User: An arginine in a loop of the target, a sulfotransferase domain protein from Pseudomonadota, meets the very tail of a 77-residue minibinder.

Target: MTRPHSIAEMQAVDQLFVTQASLRRGLEYQPDTSDIFISPYAKCGTTWMQQIVHGLRTGGSMDFDEITQVVPWLELAWDMGADVNAPQVATPRAFKSHLGWDDIPKGGRYITVLRDPLDAMISLFNFLDGWRFEAGSISLADFADYYLDRAESNNYWTHAASWWRQRMRPEVLLLSFEGLKKNLPGTVARVADFMGVADNPDLREIATRQAGFDFMKTHGTQFDDHLLRAARDEACGLLPGGTATKVATGKIGAGKPLISADIRASFDARWQEVMTAEFGLSSYQALLSALDQHNHAGR

Starting binder: MNSGKDFRELVDYFLEEGMEELRESFDLTDEEAASVRKALEELKAKKGGEPIPAWDLRDALKDAPESLRSWVETFIF

Backbone model:
Amino acid sequence: MTRPHSIAEMQAVDQLFVTQASLRRGLEYQPDTSDIFISPYAKCGTTWMQQIVHGLRTGGSMDFDEITQVVPWLELAWDMGADVNAPQVATPRAFKSHLGWDDIPKGGRYITVLRDPLDAMISLFNFLDGWRFEAGSISLADFADYYLDRAESNNYWTHAASWWRQRMRPEVLLLSFEGLKKNLPGTVARVADFMGVADNPDLREIATRQAGFDFMKTHGTQFDDHLLRAARDEACGLLPGGTATKVATGKIGAGKPLISADIRASFDARWQEVMTAEFGLSSYQALLSALDQHNHAGR
Amino acid sequence: MNSGKDFRELVDYFLEEGMEELRESFDLTDEEAASVRKALEELKAKKGGEPIPAWDLRDALKDAPESLRSWVETFIF
């Protein structure tokens, strides 16, 4: 069995990673009102938010091999043999998800982290390169076209639109990856308030430090999904473990590391078709400005 | 997060042939490009023959313009 060498081959593998049965079981979950769902689109800060929520609910526990073991991925839990109704190591229960608003089980509390769609696409490409497809076998341009052409029911823009539409709900907290970078302590404080965690400066300081880059770098194997991948690779028909690879140098300026003007234009056009058309948001940067104003207004 | 890739060959490429391409891709000024070159040279010297993981590249470019820093972070987050 060889790794995928094309978009079509990669898509065939992707369909096996989270089975339809597992997705259905996740969609049938009945949330408790205290449950926390972390539901960004892929590569928009899910792992970072899992660490923040878990730190806040546990007082900074690092007692896990991989964060998704303690903050489980709702859609994948059935395929992993996990019971989403089982008690977790702390309360409230918390889940990772990538579902949009229309699909995610209702009745809990929701945190979504948005990210620049071009950065999210490049991050996903880099994450899958050498794992879901043979390293260097798919160009960034071809992957960008695939990303732009994803089904209306499951793409970056419809996911973002679905959550933006819900921003006024008291059970919905929208954040941005860029905002977390700019002001991590402020973001941790806001998440703590949203979760109803007591105003405890020591707890907030611990959670902030443990979500910092230096800390997460030092504990990198707790956040890199290597165990999750090892558990699912065989079901996808992949050899165990992804291949560590060098960053390709053979496609300079055309591929992976560098963004063409054509890719930027296509992403801008897609933003216009979805986010501008419905919400009047001229760009992702406009969304960031609106989000910043929203999160500071009357709070 | 994924930080297991080795950036040695890409750093070598940028230092030997690719700085103009990097400058154009991230719209760097001449001063910013010179600063990036210096940072990459220092990183390469510090690592010797050892692999350059994405975290080390990020730390080396921490003072670069946001567009370049954000690009490096796509290899990590």

How do they fit together?

Expert: That arginine, the target's Arg115, hydrogen bonds to the backbone of binder Phe77. The binder's N-terminal loop and several of its helices supply further contacts. The structures and all effects on binding are computed, not measured. Each candidate is compared with the reference, meaning the best design so far.

User: How does Thr74Glu fare against the starting design?

Expert: It is predicted to fare worse. In the binder's fifth helix, Thr74 rests against target Asp119, Ile122 and Ser123 and hydrogen bonds to Asn126. Glutamate loses the side-chain bond and brings a negative charge near Asp119, which probably repels it.

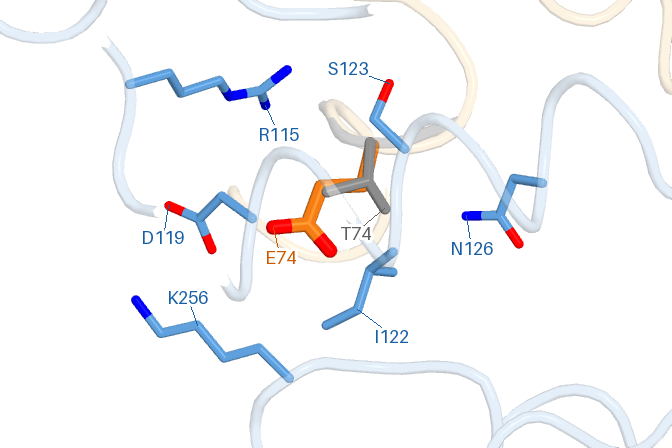
Thr74Glu is shown with the old side chain gray, the new one orange, and target residues including Asp119 and Asn126 blue. Throughout, dashed lines are the polar contacts of just the one model drawn; the text counts only contacts that most of the models share.

User: Would Gly4Leu hurt the binder's grip?

Expert: Yes, modelled binding weakens. This loop glycine grazes target Ala244, while leucine only skims Asp224, Arg229 and Thr243. Binder Asp6 and Leu10 lose contacts with target Val247, suggesting that the bulky side chain displaces the loop.

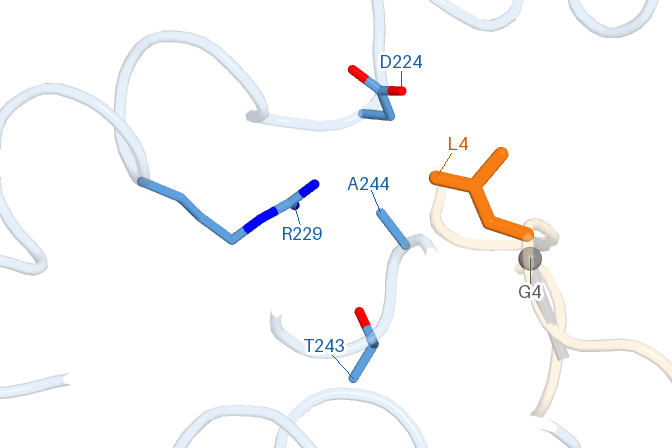
Gly4Leu appears with target Asp224, Arg229, Thr243 and Ala244.

User: Is Phe77Glu expected to keep, gain or lose binding?

Expert: It is likely to lose a great deal. The terminal phenylalanine lies against target Phe177 and Phe213, with its backbone bonded to Arg115 and Ser123. The mutant cannot be placed reliably, so its contacts are unknown, but a charged group plausibly suits this aromatic patch poorly.

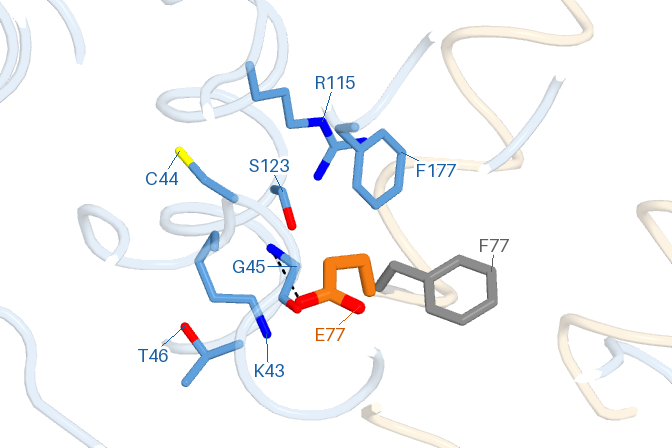
Phe77Glu is drawn with target Arg115, Ser123 and Phe177.

User: How do Lys5Gln and Glu66Arg fare together?

Expert: Far worse, by prediction. Binder Lys5 gives up a salt bridge to target Asp129 and a bond to the Asn126 backbone, leaving glutamine against Ala244 and Lys246. In the fifth helix, Glu66Arg removes a salt bridge to target Lys181. Either lost charge pair could matter, and their effects cannot be separated.

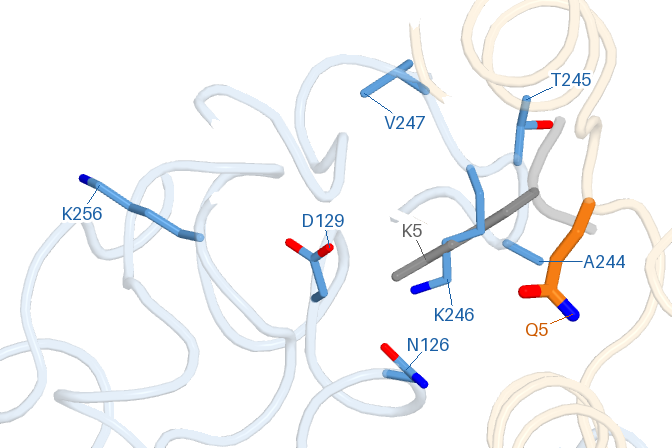
Lys5Gln appears with target Asn126, Asp129, Ala244 and Lys246.

User: Would Glu73Ala weaken the hold on the target?

Expert: Yes, predicted binding falls sharply. Glu73, also in the binder's fifth helix, lies along target Lys181 and pairs with its charge. Alanine, short and neutral, makes no lasting contact, which probably explains much of the loss.

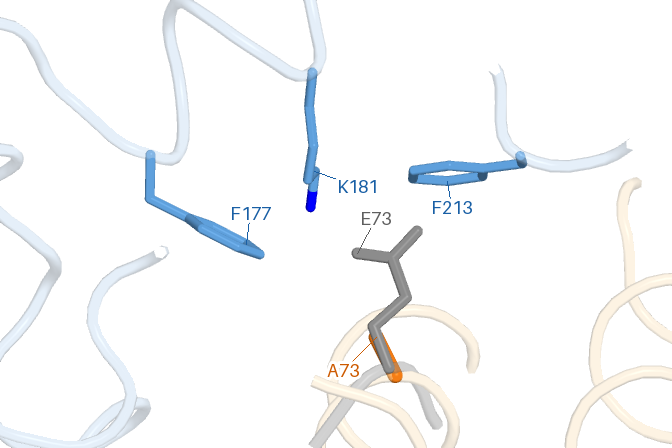
Glu73Ala is shown with target Phe177, Lys181 and Phe213.

User: Should Asn2Gln keep, gain or lose binding?

Expert: It is likely to gain, and this candidate becomes the reference. In the binder's opening loop, Asn2 leans on target Phe127. Glutamine keeps that contact, adds Asn126, and hydrogen bonds to both the backbone and side chain of Ser123. Its extra methylene seems to give the amide the necessary reach.

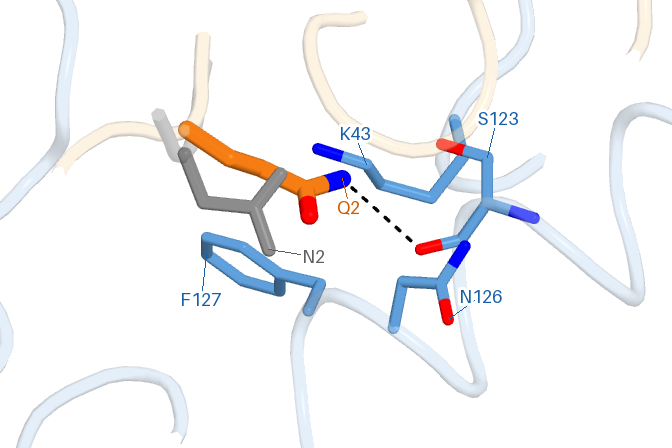
Asn2Gln appears with target Ser123, Asn126 and Phe127.

User: With Gln2 carried forward, how does Leu22Gln fare?

Expert: It is predicted to fare far worse. Leu22, in the binder's second helix, only brushes target Leu258. Glutamine makes fuller contact there, but binder Glu21 comes away from target Lys256 and Leu258. Although other contacts form, losing a hydrophobic side chain may disturb how this helix sits.

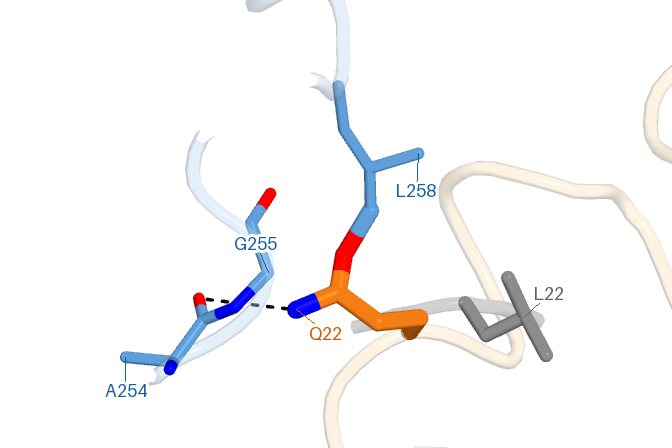
Leu22Gln is drawn with target Ala254, Gly255 and Leu258.

User: Would Glu21Tyr hurt the grip?

Expert: Yes, computed binding weakens. In the same helix, both side chains rest on target Lys256 and Leu258, and tyrosine adds a bond to the Leu258 backbone. Meanwhile, binder Trp71 trades target Ile122 for Pro257. That exchange may be costly, but the contacts offer no clear explanation.

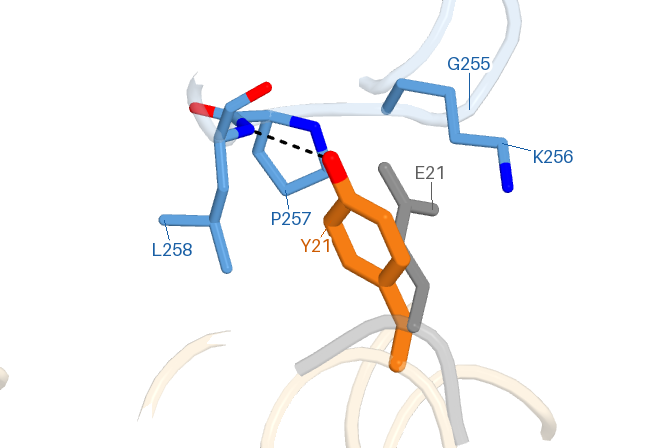
Glu21Tyr appears with target Lys256, Pro257 and Leu258.

User: Is Lys5Arg with Glu66His expected to keep, gain or lose binding?

Expert: The pair is likely to lose binding. In this reference, binder Lys5 touches target Ala248, whereas arginine reaches Ala244 and Val247 and bonds to the Asn126 backbone. Histidine hardly meets target Lys181, so the Glu66 salt bridge disappears. That is a plausible cause, though neither mutation is tested alone.

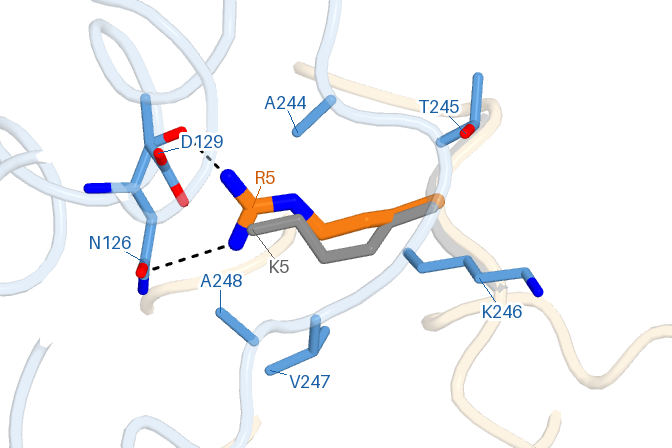
Lys5Arg is shown with target Asn126, Ala244, Val247 and Ala248.

User: How does Phe7Glu compare with the reference?

Expert: It fares about equally in the prediction and is not kept. The loop phenylalanine sits on target Ala248, while glutamate grazes Lys251 and Ile252. The binder shifts, detaching its Met1 from target Met216 and Phe223 but forming backbone bonds elsewhere, which may compensate.

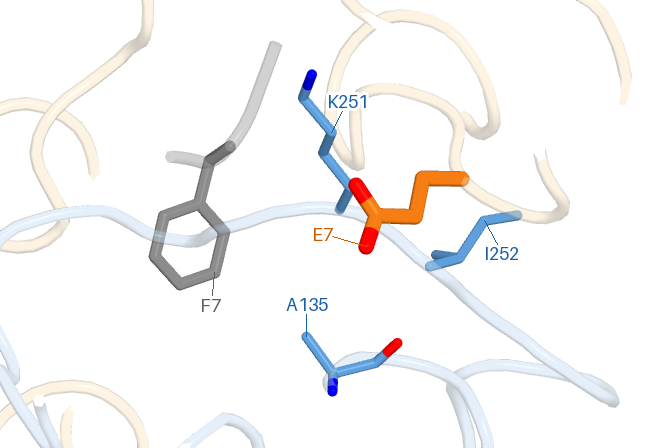
Phe7Glu appears near target Lys251 and Ile252, with the old binder overlaid on the new pose.

User: Would Ser3Gly loosen the binder's hold?

Expert: Yes, it is expected to weaken binding. Serine only skims target Asp224, as glycine does Thr243, so direct contacts explain little. Glycine may make the loop too flexible, and binder Trp71 also leaves target Ile122.

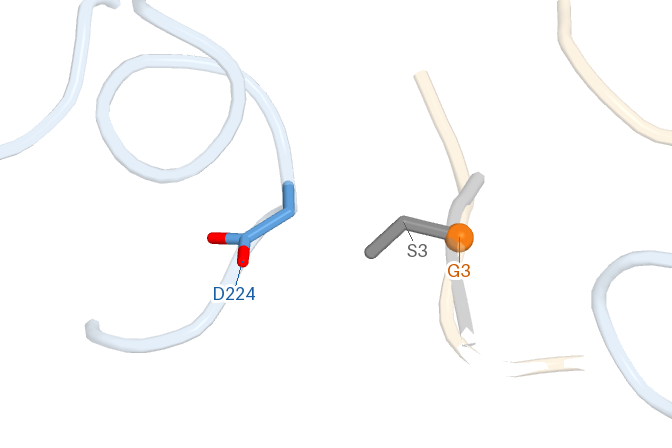
Ser3Gly is drawn with target Asp224.

User: Does Gly4Asn keep, gain or lose binding?

Expert: It is likely to keep it, and the reference stands. Glycine here brushes target Thr245, and asparagine lightly meets Thr243 through Thr245. This loop position apparently tolerates a modest polar side chain better than leucine, although the two are tried on different references.

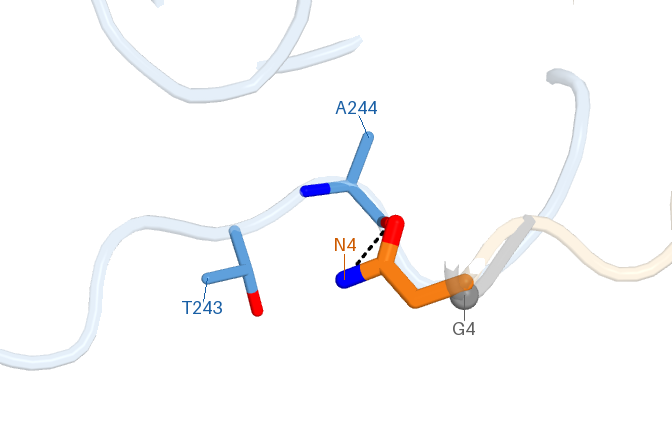
Gly4Asn appears with target Thr243 and Ala244.

User: How does Leu10Asn fare?

Expert: Worse, as modelled. Leu10, in the binder's first helix, rests on target Thr249. Asparagine instead meets Ile252 and bonds to the Gly250 backbone, while binder Gln2 and Trp71 each lose a contact. The new bond may not repay the cost of taking an amide out of water.

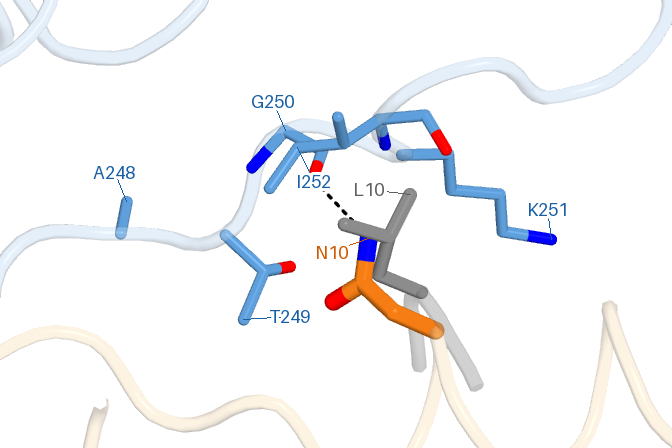
Leu10Asn is shown with target Thr249, Gly250 and Ile252.

User: Would Asp6Val hurt binding?

Expert: Yes, the predicted grip weakens. Binder Asp6 pairs backbone to backbone with target Lys246 and Ala248. Valine pairs with Thr245 and Val247 and leans on Lys246. Aspartate makes those same contacts in the starting design, so the altered loop pairing alone hardly explains the loss.

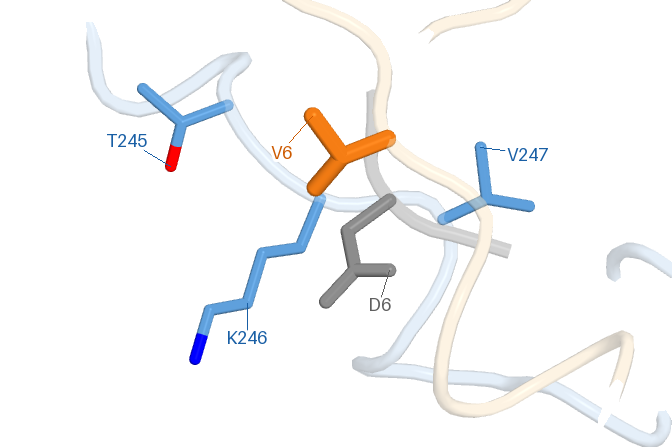
Asp6Val appears with target Thr245, Lys246 and Val247.

User: Should Phe7Ile with Phe26Tyr keep, gain or lose binding?

Expert: The pair is likely to gain, and both mutations join the reference. Binder position 7 leaves target Ala248 and finds no stable partner. In the second helix, tyrosine lies against target Leu258 as phenylalanine does. Binder Tyr13 gains target Pro257, while Gln2 loses some contacts. The binder may settle better against that target loop, but neither mutation can take the credit alone.

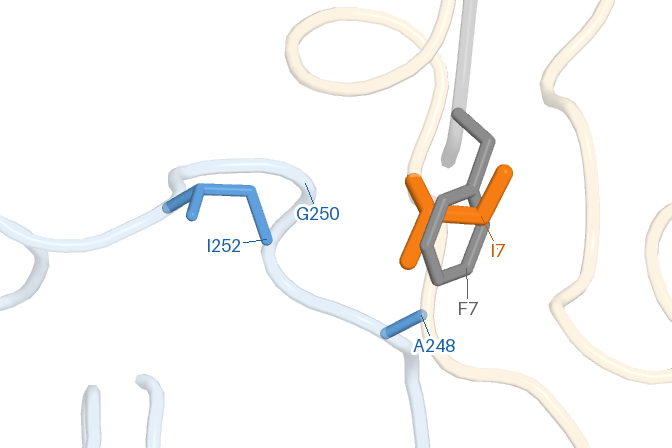
Phe7Ile is drawn with target Ala248, Gly250 and Ile252.

User: How does Glu73Phe fare against this reference?

Expert: It is predicted to fare worse. The ring touches target Phe177, Lys181 and Phe213 but cannot form glutamate's salt bridge to Lys181. Taken with the alanine candidate, this suggests that charge matters more here than added hydrophobic surface.

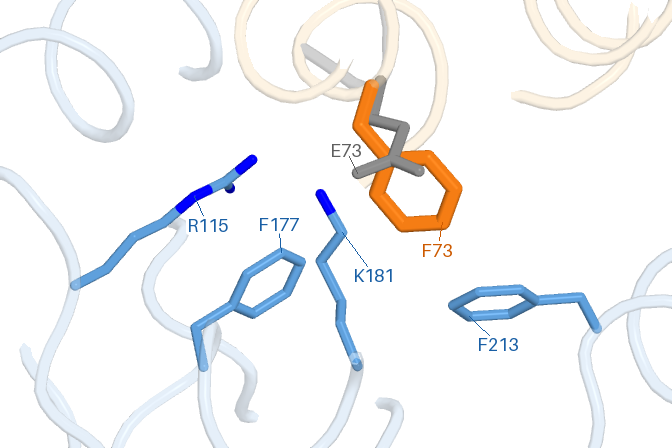
Glu73Phe appears with target Phe177, Lys181 and Phe213.

User: Would Met1Val with Trp71Thr hurt the grip?

Expert: Yes, modelled binding weakens greatly. Valine keeps methionine's backbone bond to target Phe223 but exchanges Met216 for Thr47. In the fifth helix, tryptophan spans target Ile122 and Leu258, whereas threonine reaches only Pro257. Both smaller side chains probably sacrifice hydrophobic contact, though their shares of the loss are unknown.

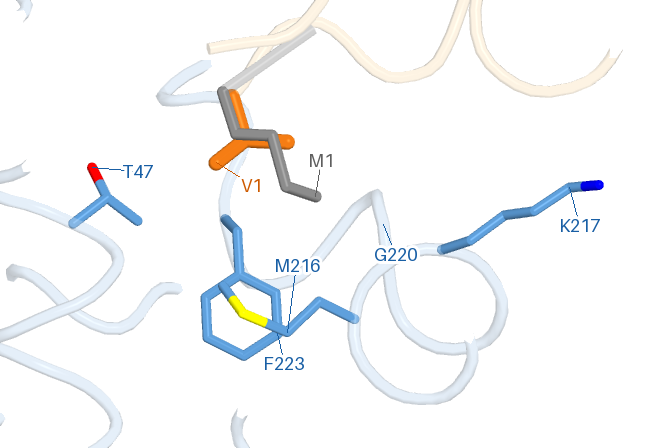
Met1Val is shown with target Thr47, Met216 and Phe223.

User: Which design is best overall?

Expert: The one carrying Asn2Gln, Phe7Ile and Phe26Tyr. It is predicted to bind far better than the start, with a confidently modelled interface.

Its sequence: MQSGKDIRELVDYFLEEGMEELRESYDLTDEEAASVRKALEELKAKKGGEPIPAWDLRDALKDAPESLRSWVETFIF

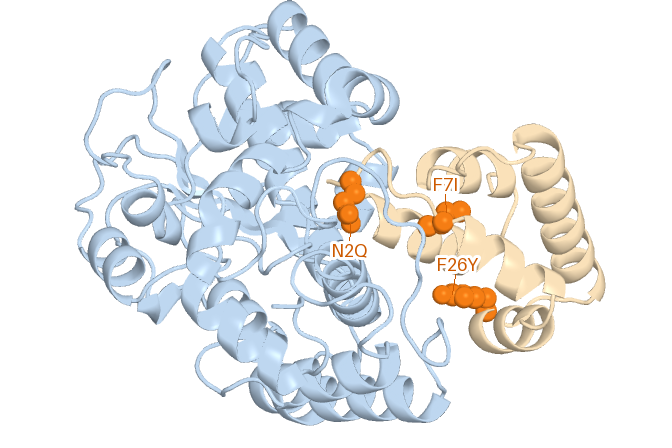
The whole complex shows the target in pale blue and the binder in pale orange, with mutated side chains as orange spheres.

User: What does this target want from a binder?

Expert: At the binder's C-terminal end, the predictions favor aromatic Phe77 against target Phe177 and Phe213, acidic Glu73 beside target Lys181, and small, polar Thr74 near target Asp119 and Asn126. Elsewhere in the binder, they favor glutamine at position 2, leucines at 10 and 22, and Ile7 together with Tyr26. Keeping hydrophobic Met1 and Trp71 and charged Lys5 and Glu66 also looks useful, though that evidence comes only from paired mutations.

They disfavor a negative charge near target Asp119 or in place of binder Phe77, and any loss of the salt bridges to target Lys181. In the binder, glycine at 3, leucine at 4, valine at 6 and tyrosine at 21 also lower predicted binding. An added hydrogen bond is not enough by itself, so each new contact needs weighing against what the rest of the interface gives up.